Scientist: How does a small protein grip a helical surface where greasy side chains lie among charged ones? The target is superoxide dismutase, and the design is a 65-residue minibinder.

Target sequence: MTGPTPAAAELVQRAAGVIAAKHRGDLAGAEELLAAFPSEQARTLGFYLLAELALGLVRAGSGQSMDEVVRELSLLVATSAGQPPPGGS

Starting binder: SSAEEVVKYLAKMSPEEREQGRKALEKLLEEKGGELSERQKAIIIAMLSILYIFPGEELKKFLQQ

In silico complex, binder last:
């Protein structure tokens, strides 16, 4: 409806912290944040809701379909593996 | 929901393929994060979030609701 509850928002923020630590290369910090979740259920809820929010932003900004999201991920993965992007040879 | 569709897509991959994807996404963020658009970052965040919980029993229970 209008967004997650305050408790769920805390879990989402914690999950986002894990991703942010990985982005910085702070593996020890990411492991510490993961260990701080009070249960497996809380961790699953936090990451699941983070994914929903992130995908909502993608779709709100462009109206992209799931197929378009998957194609962009495939391109990002190929680029990180050192392959040229599709159509760019 | 969008997250459920991502889970279904990822479920078609082998565990090895999912691990390779996870490592590639993390490497991409680390090496090129400053060059990524906001949209690209959001896509990566969504995929990584699901991959961190994907093999877990709690995710399966959550999706069966």
């Amino acid at each position: 409806m209008t967004g997650p509850t305050p408790a769920a928002a805390e879990l989402v923020q914690r999950a986002a912290g894990v991703i942010a630590a990985k982005h910085r290369g702070d593996l020890a910090g990411a492991e510490e944040l993961l260990a701080a979740f009070p249960s497996e259920q809380a961790r699953t809820l936090g990451f699941y809701l983070l994914a929903e929010l992130a995908l909502g932003l993608v779709r709100a900004g462009s109206g992209q379909s799931m197929d378009e999201v998957v194609r962009e991920l495939s391109l990002l993965v190929a680029t990180s593996a050192g392959q040229p992007p599709p159509g760019g040879s | 929901s969008s997250a459920e569709e991502v889970v279904k897509y990822l479920a078609k991959m082998s565990p090895e393929e999912r691990e390779q994807g996870r490592k590639a996404l993390e490497k991409l963020l680390e090496e090129k994060g400053g060059e990524l658009s906001e949209r690209q970052k959001a896509i990566i965040i969504a995929m990584l979030s699901i991959l961190y919980i994907f093999p877990g029993e709690e995710l399966k229970k959550f999706l069966q609701q």

Colleague: It has to cover the nonpolar groups while leaving the charges solvated or paired. Every structure and outcome here comes from computational prediction, without experimental confirmation.

Scientist: Is E5N+E26F+L48F something I'd regret ordering?

Colleague: Probably; predicted binding gets far worse. In the starting binder, E5 rests on target M66, E26 forms a salt bridge with target K22, and L48 touches target I19. The variant removes negative charge and adds aromatic bulk, but it has no reliable placement, so the cause is unclear.

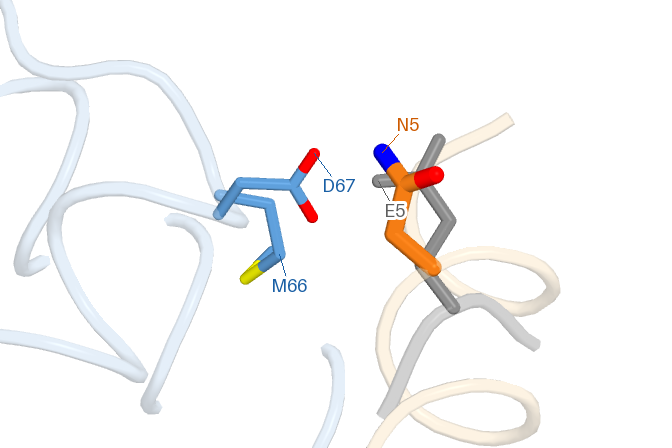
Binder E5N near target M66 and D67, with the old side chain gray, the new one orange and target residues blue. In every panel, a dashed line is a polar contact in that particular model; a bond that most other predictions lack is treated as absent in the text.

Scientist: Is R39L+E58N a weaker or stronger partner for the target?

Colleague: Much weaker, the prediction suggests, with no dependable pose. Binder R39 hydrogen-bonds to target Q64 and pairs with target E72, which leucine cannot do. E58N also alters a residue lying against target E40, Q41 and T44, so either substitution could matter.

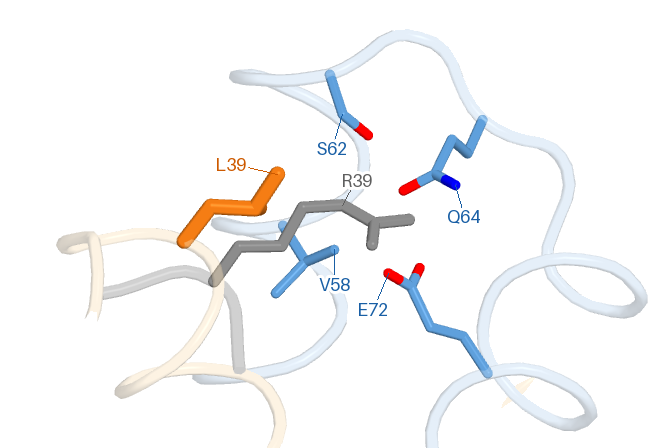
Binder R39L with target V58, S62, Q64 and E72.

Scientist: Say we engineer in L29N+M47D. Gain, loss, or no real change?

Colleague: A large predicted loss. Binder L29 leans on target H23, and binder M47 on target L73. Both become shorter and polar, and burying aspartate beside leucine is plausibly costly, though the variant's own contacts are uncertain.

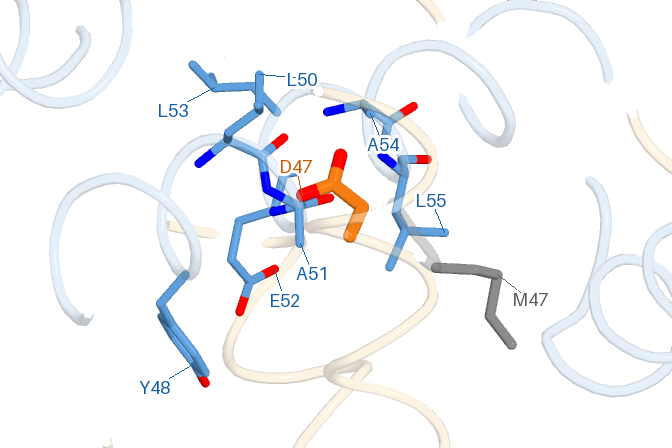
Binder M47D, overlaid on the earlier pose, with target Y48, L50, A51, E52, L53, A54 and L55.

Scientist: Relative to the running best, is A24Q+Y52D tighter or looser?

Colleague: Far looser, as modelled, with no convincing placement. Binder A24 only grazes the target, whereas binder Y52 lies against target I19, K22 and F47. Trading that ring for a small acid is the likelier problem. The start remains the running best.

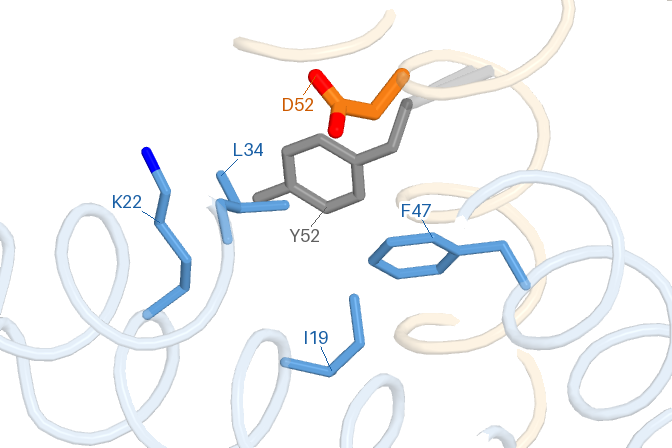
Binder Y52D, overlaid on the earlier pose, with target I19, K22, L34 and F47.

Scientist: Frankly, is S2A+I53A bad news for binding?

Colleague: No, predicted binding rises, and both substitutions carry forward. Binder A2 gives up serine's hydrogen bond to target R59 but touches target M66 as well as L55. Binder A53 loses target R43 and Y48, stays against target T44 and F47, and hydrogen-bonds through the backbone to T44. Binder F54 now reaches target T44 and Y48, although some contacts elsewhere disappear. The smaller side chain may let the end of binder helix 3 settle closer.

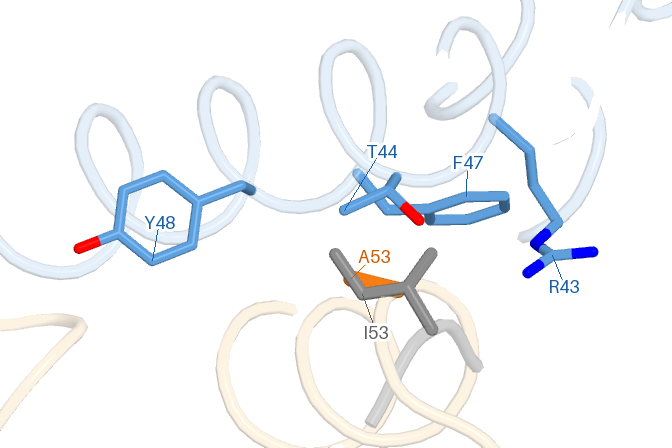
Binder I53A with target R43, T44, F47 and Y48.

Scientist: Would I regret ordering S1Y+A46I?

Colleague: Probably; computed binding gets worse. Binder S1 hydrogen-bonds to target Y48 and E52, while tyrosine merely rests against E52. Binder I46 adds target A54 to its L55 contact, but binder I43 loses target V58. Lost hydrogen bonds or a nudged helix could outweigh the added packing.

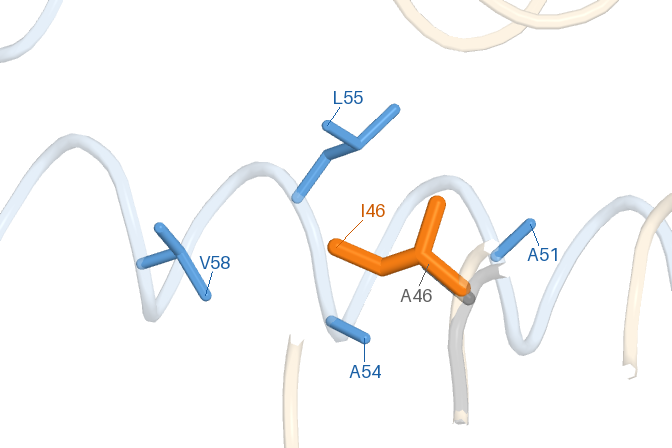
Binder A46I with target A51, A54, L55 and V58.

Scientist: Does Y9F+I44Q make a weaker or stronger partner?

Colleague: Much weaker, by prediction. Binder Y9 touches target V70 and hydrogen-bonds to target S74; phenylalanine lacks the hydroxyl and just sits against S74. Binder Q44 still meets target L76, but brings a polar amide to a greasy partner. Binder E5 also ends up near the like-charged target D67.

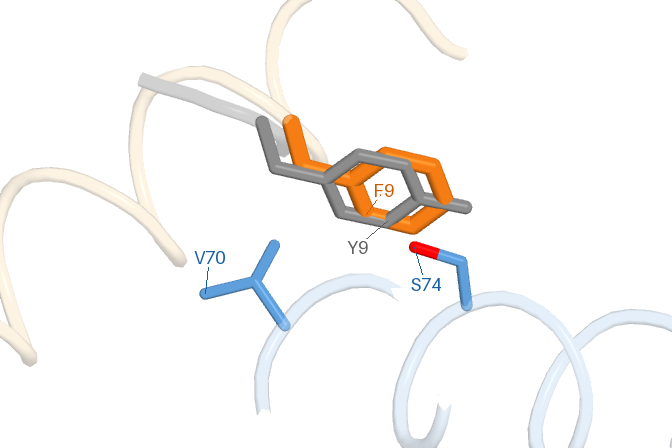
Binder Y9F with target V70 and S74.

Scientist: Suppose we introduce L28S+I43V+A53W. Gain, loss, or neither?

Colleague: A large loss in expected binding, and the pose becomes uncertain. Binder L28 covers target L76 and S80, and binder I43 fits among target V58, E72 and L73. Both shrink, while tryptophan replaces the small alanine facing target T44. Gaps in one place and crowding in another are plausible.

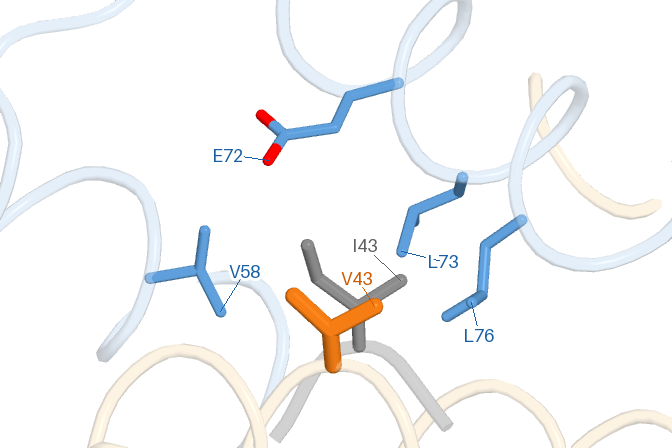
Binder I43V with target V58, E72, L73 and L76.

Scientist: Against the running best, is A3I+I43F+S49V tighter or looser?

Colleague: Far looser in the prediction. Binder A3 sits against target Y48 and E52, binder I43 beside target L73, and binder S49 against target F47, L50 and A51. All grow and might overfill their spaces, but without a trustworthy pose that remains a guess.

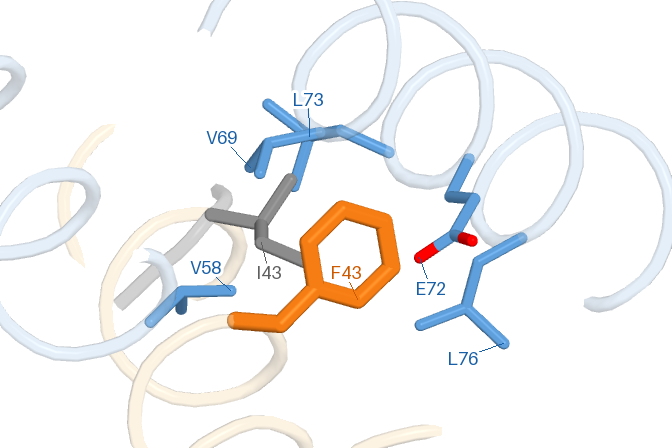
Binder I43F with target V58, V69, E72, L73 and L76.

Scientist: Is R22M+E30R+M47F bad news?

Colleague: No, good news: modelled binding rises, making this the running best. R22M removes a positive charge near target K22, and the methionine makes no lasting contact. Binder R30 touches target G25, as glutamate does. Binder F47 spans target V70 and L73, where methionine reaches only L73. Less repulsion and broader nonpolar coverage may both help, despite losses such as binder L48 leaving target I19.

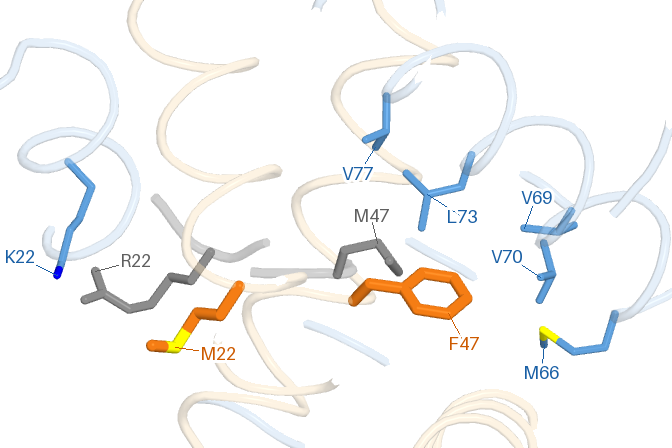
Binder M47F and R22M with target K22, M66, V69, V70, L73 and V77.

Scientist: Is Y9H+E26Q+A42I an order I'd regret?

Colleague: Probably; predicted binding falls. Binder H9 keeps target V70 and hydrogen-bonds to target D67, and binder I42 fills in against target A54 and V58. However, neutral Q26 in the binder cannot keep the salt bridge to target K22, and binder L29 and R30 lose their contacts too. Loosening binder helix 2 may cost more than the additions repay.

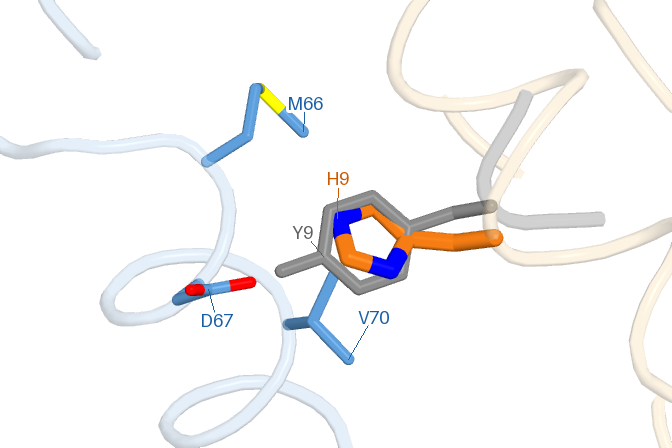
Binder Y9H with target M66, D67 and V70.

Scientist: Is Q40F+I50F a weaker or stronger partner?

Colleague: Much weaker, it appears from the model. Binder F40 keeps the contact with target L76, and binder F50 adds target L55 to Y48 and A51. Yet binder S1 loses its hydrogen bonds to target Y48 and E52, and binder A2 its backbone bond to E52. Added bulk may displace the binder's N-terminus, so a new local contact can have a cost elsewhere.

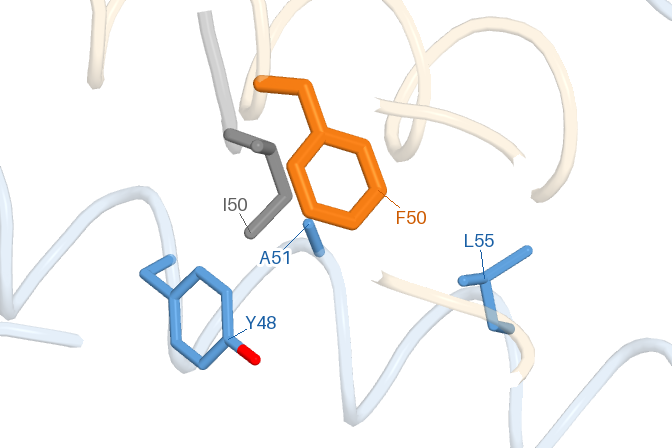
Binder I50F with target Y48, A51 and L55.

Scientist: Say we build A3W+R30Q. Gain, loss, or no real change?

Colleague: A large computed loss, with no settled arrangement. Binder A3 nestles against target Y48 and E52, making a backbone hydrogen bond to the latter, and tryptophan may not fit there. R30Q also changes the residue beside target G25, so the blame cannot be assigned.

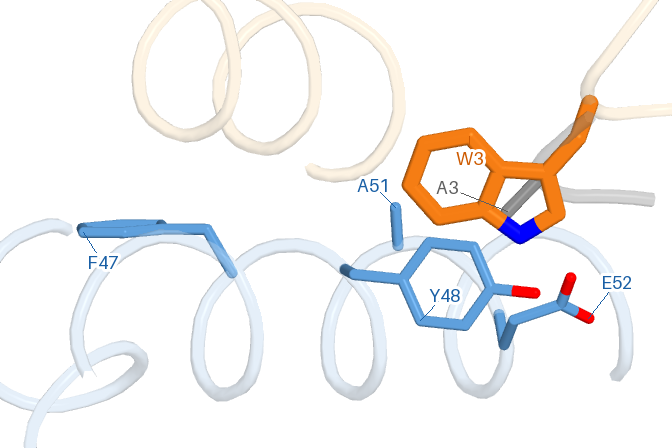
Binder A3W with target F47, Y48, A51 and E52.

Scientist: Is F47W+F62V tighter or looser than the running best?

Colleague: Looser, as predicted. Binder W47 touches target V70 and L73 just as phenylalanine does, so its size recruits no new partner. Binder V62 loses phenylalanine's contact with target Y48, and the backbone bonds from binder A2 and A3 to target E52 vanish. Those losses could explain the result without tryptophan being at fault.

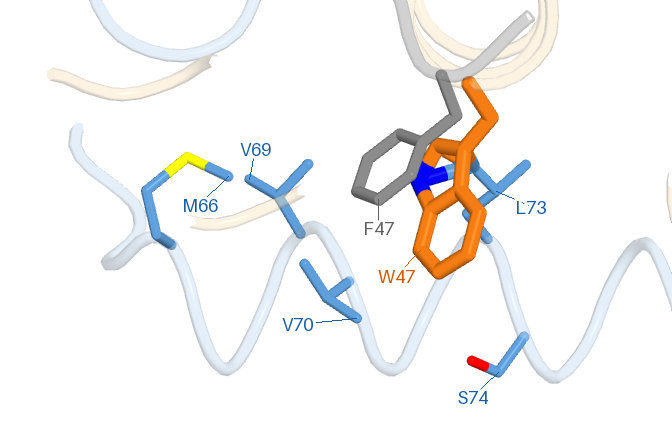
Binder F47W with target M66, V69, V70, L73 and S74.

Scientist: Honestly, is G21L+G34D bad news for binding?

Colleague: No, predicted binding improves, and both substitutions join the running best. Neither binder glycine has a lasting target contact. Binder D34 now hydrogen-bonds to target H23, binder L21 brushes target V77, and binder L48 regains target I19, although binder A2 loses its bond to target E52. Replacing flexible glycines may also steady helix 2.

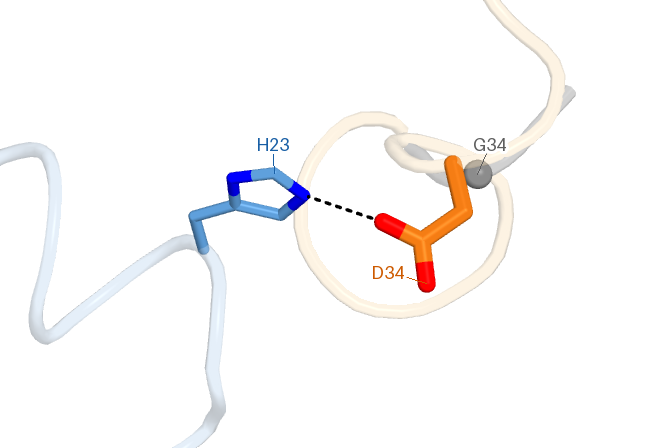
Binder G34D with target H23.

Scientist: Would ordering A3V+G33K+E58Y leave me with regrets?

Colleague: Probably; expected binding is far worse. Binder V3 adds target A51 but loses the backbone bond to target E52, and binder S1 loses its hydrogen bonds. Binder K33 leans on target H23, while binder D34 stops bonding to it. E58Y removes a repulsion with target E40, but also a salt bridge to target R43. The new packing seems a poor exchange for these polar links.

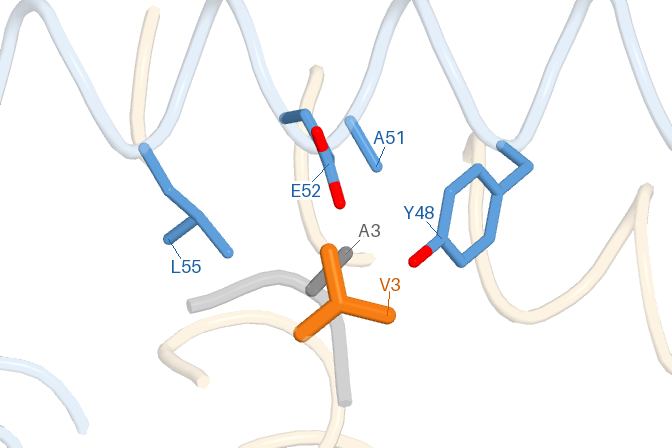
Binder A3V with target Y48, A51, E52 and L55.

Scientist: Is L29I+L36A+I43Y a weaker or stronger partner?

Colleague: Weaker, the prediction suggests. Binder I29 touches target K22 as well as H23, and L36A removes a glancing contact with target L76. Binder Y43 hydrogen-bonds to target Q64 but leaves target L73, while binder R39 loses its bonds to target S62 and the V58 backbone. The ring finds room, perhaps by disturbing the arginine.

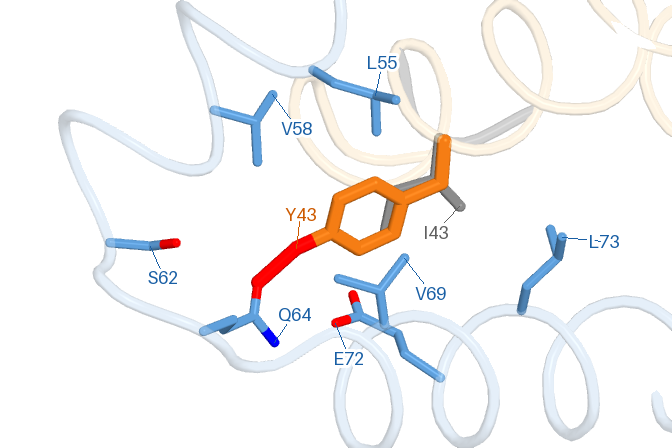
Binder I43Y with target L55, V58, S62, Q64, V69, E72 and L73.

Scientist: Which design comes out best overall?

Colleague: The one carrying S2A+G21L+R22M+E30R+G34D+M47F+I53A, which is predicted to bind far better than the start.

Its sequence: SAAEEVVKYLAKMSPEEREQLMKALEKLLREKGDELSERQKAIIIAFLSILYAFPGEELKKFLQQ

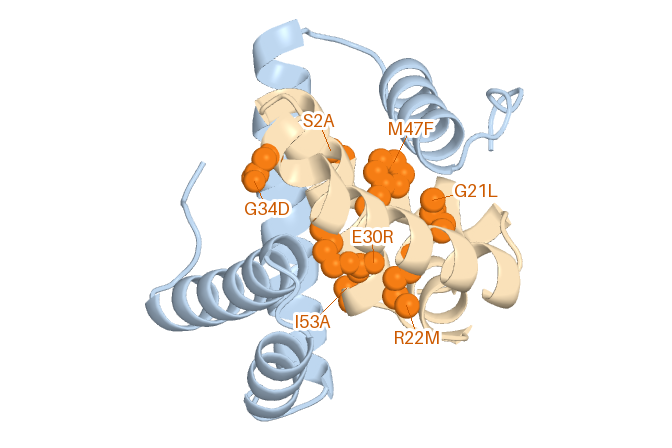
The whole final complex, with the target pale blue, the binder pale orange and side chains that differ from the start as orange spheres.

Scientist: So what does this target want from a binder?

Colleague: The predictions favor a largely nonpolar face on binder helix 3. Binder I43, I44 and F47 cover the patch around target V69, L73 and L76, while binder I45, L48, I50 and Y52 cover the one around target I19, F47 and A51. Small residues appear to suit binder positions 2, 3, 46, 49 and 53.

Around that face, they favor matched polar groups: binder S1 with target Y48 and E52, binder E26 with target K22, binder D34 with target H23, and binder R39 with target S62, Q64 and E72.

Every variant combines substitutions, so each preference is an inference. With that caution, the predictions argue against acids at binder positions 47 and 52, positive charge beside target K22, and extra bulk that gains packing at the expense of the surrounding hydrogen bonds.